User: A tryptophan sits on a helix at the chosen site of this target, a bacterial nucleotidyltransferase domain-containing protein.

The target is: MNIQEITDKLFPVLHGLKEMQIAYLFGSHATGEARKTSDIDIAIVAPELTLDGYMKLWAKVTKAVGTEKIDLVTMGDKPASFRYEVVKEGNVIYCKDDALLNDFEMKTWQEYMDFKHIRAIYRRNFYEGLRHGI

The starting minibinder is: MSSRRLSDEQFDRLAELYAELTGVSREEAARILREKAPDRDATGVFMLVSGARTKASGKSKLSFEQRQRLKKLRFSDDFDEEDFEELVRILRQ

How are its variants judged?

Reply: Every structure is modelled, and every verdict on binding is a prediction from that modelled interface, not a measurement. Each variant carries substitutions in the binder and is compared with the parent sequence, the best design so far.

User: What do Pro38 to Arg and Thr54 to Ala do?

Reply: Predicted affinity rises, and both are carried forward. In a binder loop, Pro38 has no steady contact, whereas arginine lies against target Trp109 and forms a salt bridge with Asp114. On binder helix 3, alanine keeps threonine's contacts with target Asp98 and Ala99. Either substitution could be responsible.

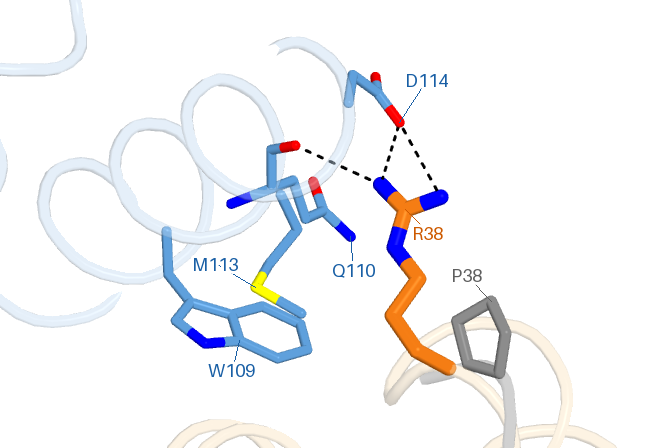
Pro38 to Arg, with the old side chain gray, the new one orange, and target residues including Trp109 and Asp114 blue. Throughout, dashed lines are the polar contacts of just the one model drawn; the text follows the consensus of the predictions, so the two can differ.

User: And Lys36 to Gln with Ala37 to Ser?

Reply: Predicted binding is about the same, so the parent sequence stays. Both helix 2 positions only graze the target around Trp109 and Gln110, before and after, which probably leaves little to change.

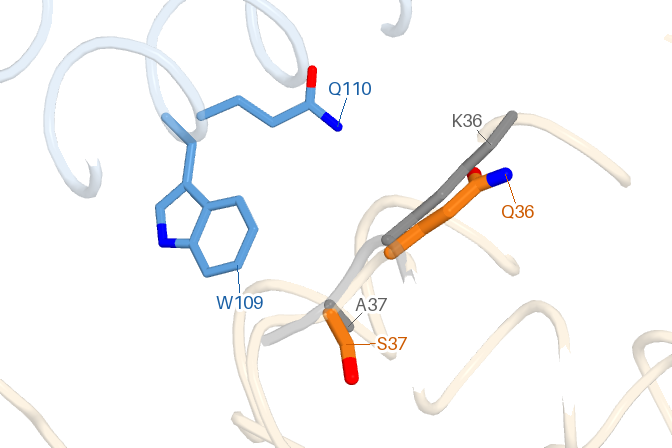
Lys36 to Gln and Ala37 to Ser beside target Trp109 and Gln110.

User: What about Arg38 to Lys and Thr43 to Tyr?

Reply: Predicted affinity holds level, and neither is kept. Lysine preserves the salt bridge to target Asp114 but leaves Trp109, as does binder Met47. On helix 3, tyrosine rests on that tryptophan just as threonine does.

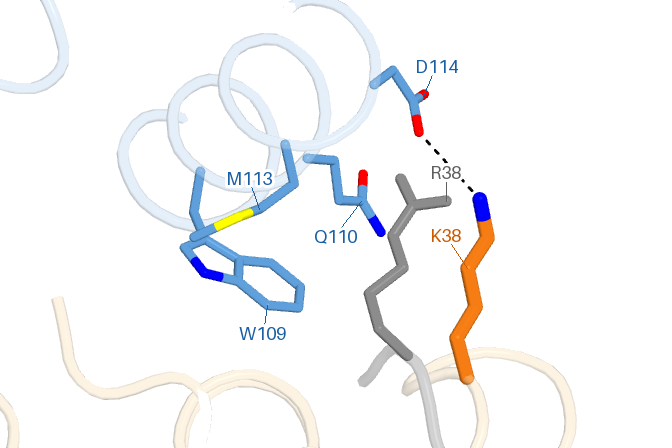
Arg38 to Lys near target Trp109 and Asp114.

User: How do Leu48 to Phe and Arg74 to Gln fare?

Reply: The model sees little difference, leaving the parent sequence in place. Phenylalanine on helix 3 takes over leucine's hydrophobic contact with target Met106, while glutamine on helix 4 gives up only a faint touch on target Glu105.

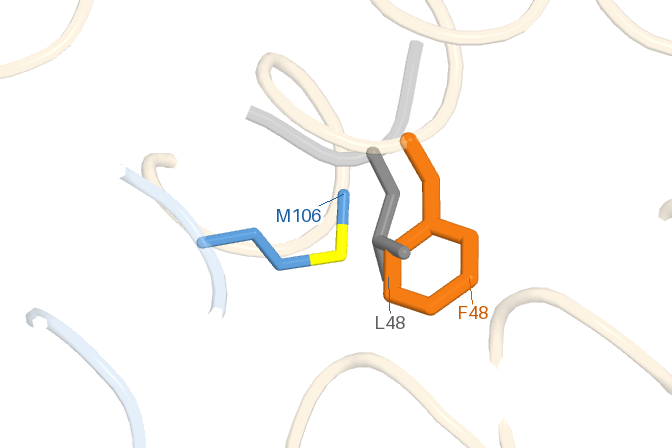
Leu48 to Phe beside target Met106.

User: What follows from Leu48 to Ala and Lys55 to Arg?

Reply: The pair is predicted to boost binding and joins the parent sequence. Alanine largely withdraws from target Met106, while arginine, also on helix 3, retains lysine's contact with target Ala99 and salt bridge to Asp103. Elsewhere, binder Lys36 and Arg38 reach target Gln110, and binder Lys71 meets target Lys88. The binder may settle differently, though neither substitution can be credited alone.

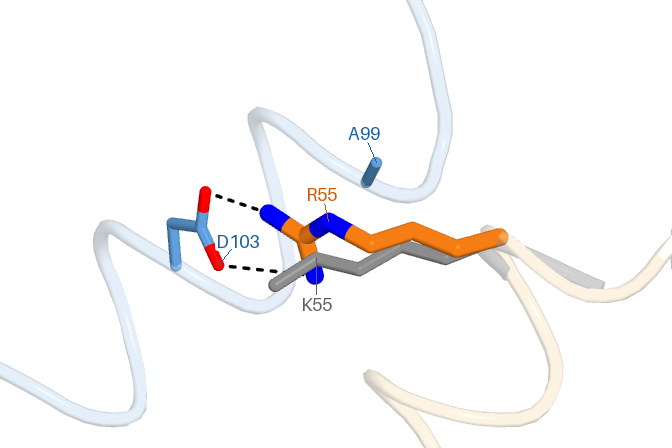
Lys55 to Arg with target Ala99 and Asp103.

User: And Ala48 to Glu with Arg55 to Val?

Reply: Predicted affinity hardly moves, so neither is adopted. Glutamate only brushes target Met106. Valine sits against target Asp98 and Ala99 without the bridge to Asp103, suggesting that this charge pair is dispensable.

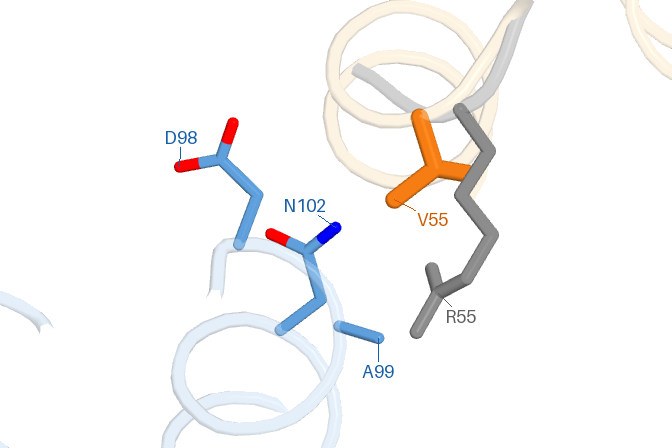
Arg55 to Val near target Asp98, Ala99 and Asn102, with the old binder laid onto the new pose.

User: What do Asp41 to Leu and Lys61 to Tyr change?

Reply: Little in predicted binding, and the parent sequence stands. Both sit in loops. Leucine contacts target Trp109 as aspartate does, and tyrosine stays against target Asp98, adding a backbone hydrogen bond without evident benefit.

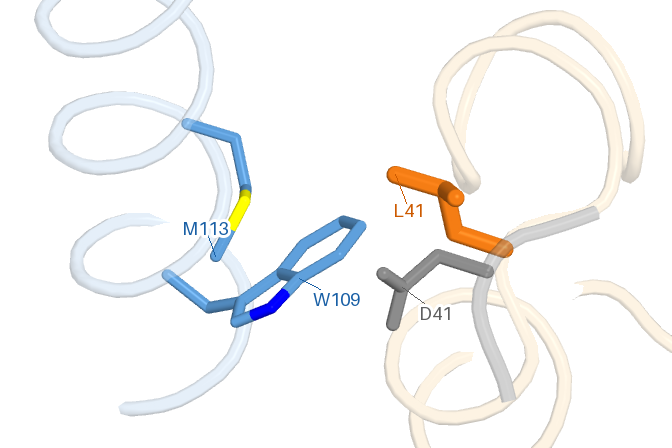
Asp41 to Leu beside target Trp109 and Met113.

User: How about Met47 to Leu and Lys71 to Arg?

Reply: This variant is predicted to bind more tightly and becomes the parent sequence. Leucine on helix 3 keeps methionine's packing against target Glu105, Met106 and Trp109, and adds a backbone hydrogen bond to Asn102. On helix 4, arginine retains lysine's hydrogen bonds to the target backbone at Val87 and Gly90, trades contact with Lys88 for Val92, and gains a salt bridge to Glu105. Its broad guanidinium group plausibly serves several partners at once, although leucine may also contribute.

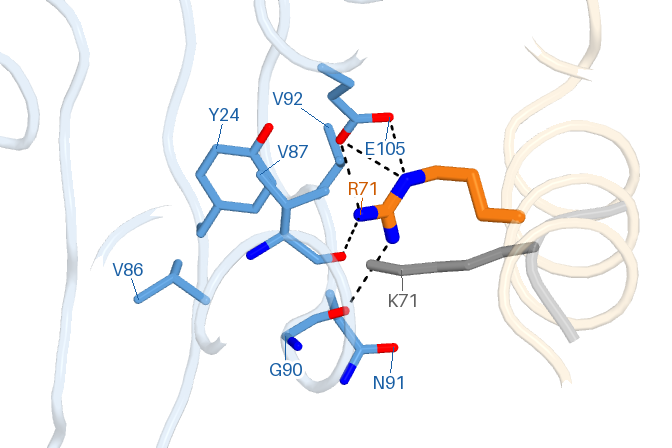
Lys71 to Arg among target Val87, Gly90, Val92 and Glu105.

User: What happens with Leu47 to Trp and Arg71 to Ser?

Reply: Predicted affinity falls steeply, and both are discarded. Tryptophan keeps leucine's partners, but serine loses all of arginine's steady contacts. Its short reach is a likely cause, though strain from the bulky tryptophan cannot be excluded.

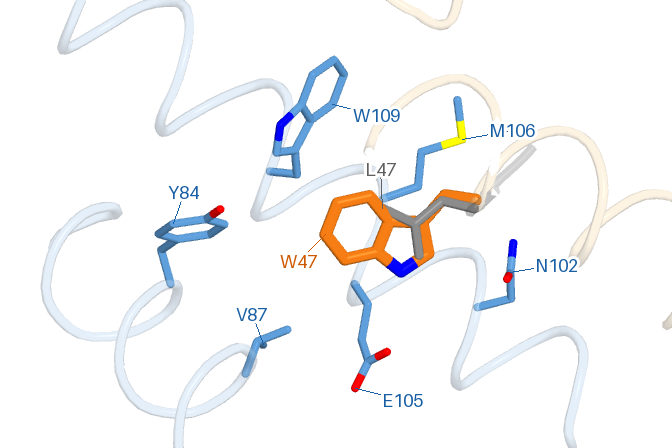
Leu47 to Trp near target Asn102, Glu105, Met106 and Trp109.

User: And Ala54 to Arg with Arg71 to Phe?

Reply: The result is a large predicted loss, so the parent sequence stays. Phenylalanine merely skims target Val87 and Lys88, and its ring cannot supply arginine's hydrogen bonds or charge. Binder Arg54 keeps target Asp98 but swaps Ala99 for Asn102. The missing polar network probably matters, with bulk at binder position 54 another possible cost.

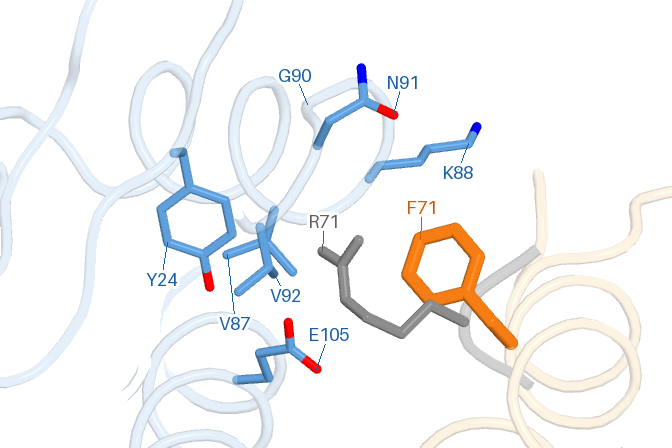
Arg71 to Phe among target Val87, Lys88, Gly90 and Glu105.

User: What about Thr43 to Glu and Leu47 to Glu?

Reply: By the model, this variant is less likely to bind, and it is dropped. Binder Glu43 stays on target Trp109 and gains a hydrogen bond to Tyr84. Binder Glu47, however, loses leucine's packing on that tryptophan and brings negative charge close to target Glu105. Repulsion may outweigh the new bond, and binder Arg71 also loses its hold on target Gly90.

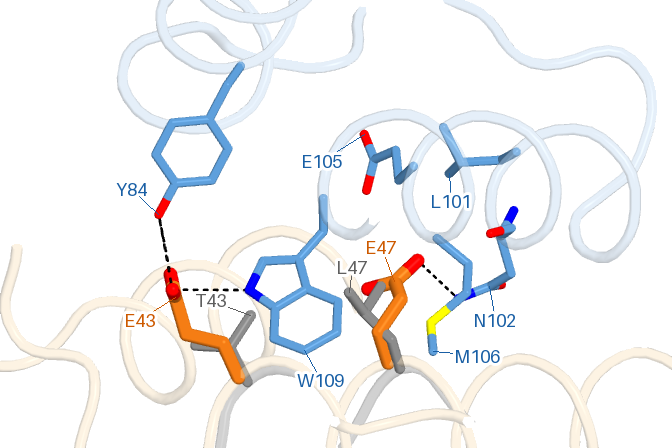
Leu47 to Glu and Thr43 to Glu with target Tyr84, Glu105 and Trp109.

User: How do Arg38 to Phe and Asp41 to Asn compare?

Reply: They are predicted to be roughly neutral and are not retained. Phenylalanine forfeits the salt bridge to target Asp114 while lying against Trp109, Gln110 and Met113. Asparagine keeps aspartate's contact with the tryptophan, so this loop appears to accept varied chemistry.

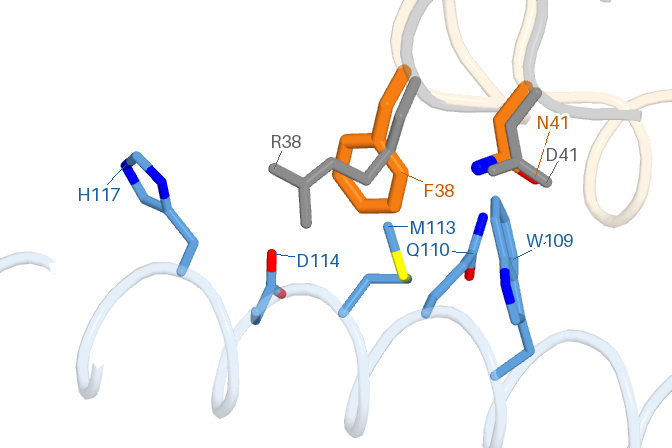
Arg38 to Phe and Asp41 to Asn near target Trp109, Met113 and Asp114.

User: What comes of Gly51 to His and Lys61 to Thr?

Reply: This variant is predicted to bind far more weakly and is set aside. Glycine lets helix 3 make a backbone hydrogen bond to target Asn102. Histidine instead presses on target Ala99, Asn102 and Asp103, and the backbone bonds from binder positions 47 and 51 both vanish, along with binder Arg55's salt bridge. Threonine loses only a glancing contact with target Asp98, so crowding by histidine seems the likelier cause.

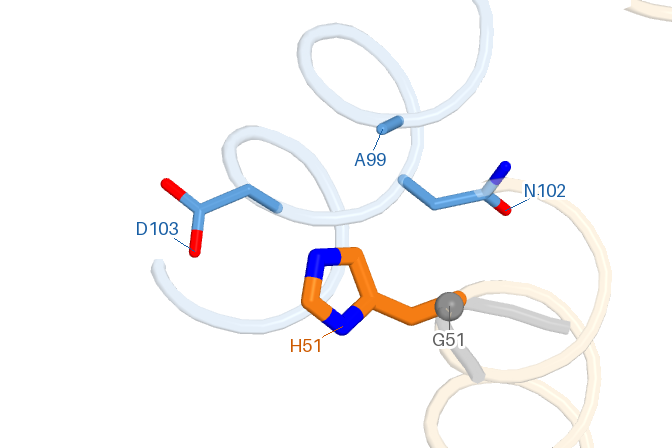
Gly51 to His beside target Ala99, Asn102 and Asp103.

User: And Arg38 to Gly with Phe64 to Pro?

Reply: Predicted affinity is essentially unchanged, and the parent sequence remains. Proline on helix 4 sheds marginal contacts with target Gln4, Thr7 and Val92. Glycine abandons both target Trp109 and Asp114, and the contacts do not explain why that costs so little.

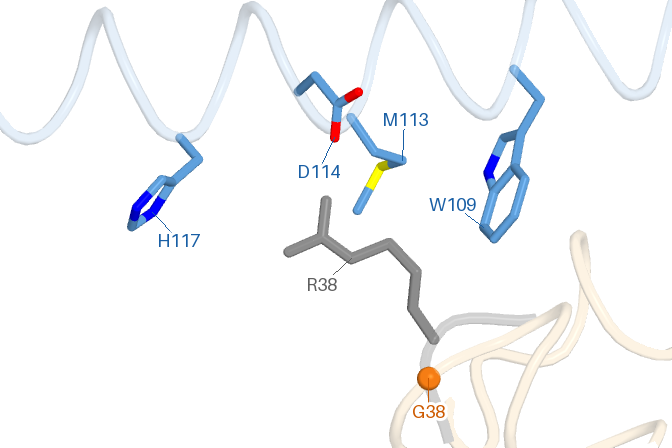
Arg38 to Gly near target Trp109 and Asp114.

User: What do Leu62 to Lys and Phe64 to Trp do?

Reply: They leave predicted binding about level, and neither is kept. Lysine, in a loop, loses a light touch on target Asp98, while tryptophan only skirts target Ile3, Gln4 and Val92. Both positions look peripheral.

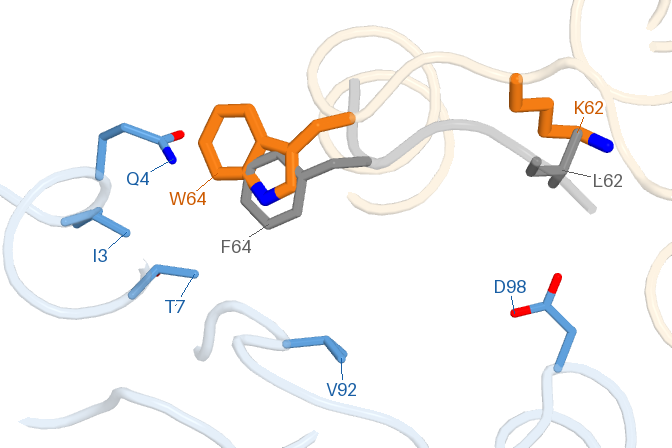
Phe64 to Trp and Leu62 to Lys with target Gln4, Val92 and Asp98.

User: How about Gly44 to Asn and Ala48 to Asn?

Reply: There is no clear predicted gain or loss, so the parent sequence holds. On helix 3, Asn44 replaces glycine's faint contacts with a hydrogen bond to target Gln110, but binder Lys36 loses its own bond there, perhaps cancelling the benefit. Binder Asn48, like alanine, scarcely reaches target Met106.

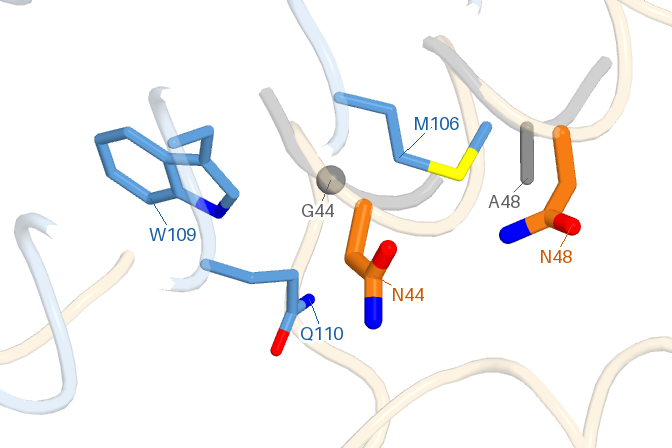
Gly44 to Asn and Ala48 to Asn beside target Met106, Trp109 and Gln110.

User: Which design is best overall, and what does this target want?

Reply: The best carries Pro38 to Arg, Met47 to Leu, Leu48 to Ala, Thr54 to Ala, Lys55 to Arg and Lys71 to Arg, a large predicted gain over the start.

Its sequence is: MSSRRLSDEQFDRLAELYAELTGVSREEAARILREKARDRDATGVFLAVSGARARASGKSKLSFEQRQRLRKLRFSDDFDEEDFEELVRILRQ

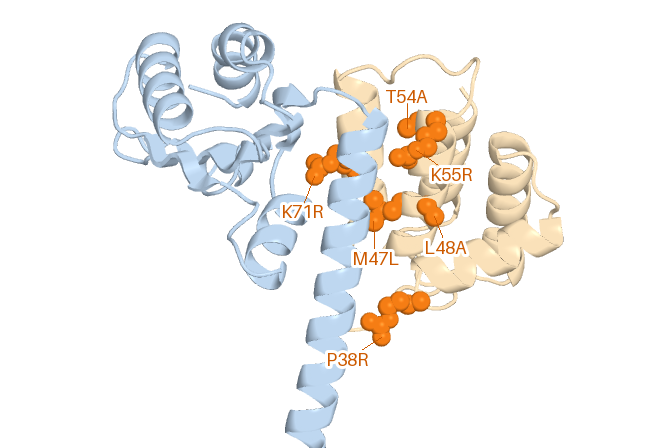
The final complex, with the target pale blue, the binder pale orange, and side chains that differ from the start as orange spheres.

The predictions favor an interface carried by binder helices 3 and 4, although paired substitutions make individual roles inferences. On helix 3, they favor hydrophobic leucine at 47 against target Met106 and Trp109, glycine at 51 for a close approach to target Asn102, and perhaps small alanine at 54. On helix 4, they favor arginine at 71, linking the target's Val87 and Gly90 backbone to Glu105. Binder Phe75 covers target Tyr84, Val87 and Lys88, but is never varied.

Binder positions 38, 41, 48 and 55 appear tolerant, even where salt bridges disappear. The predictions argue against bulk at binder position 51, an acid at 47 beside target Glu105, and a short or nonpolar side chain at 71.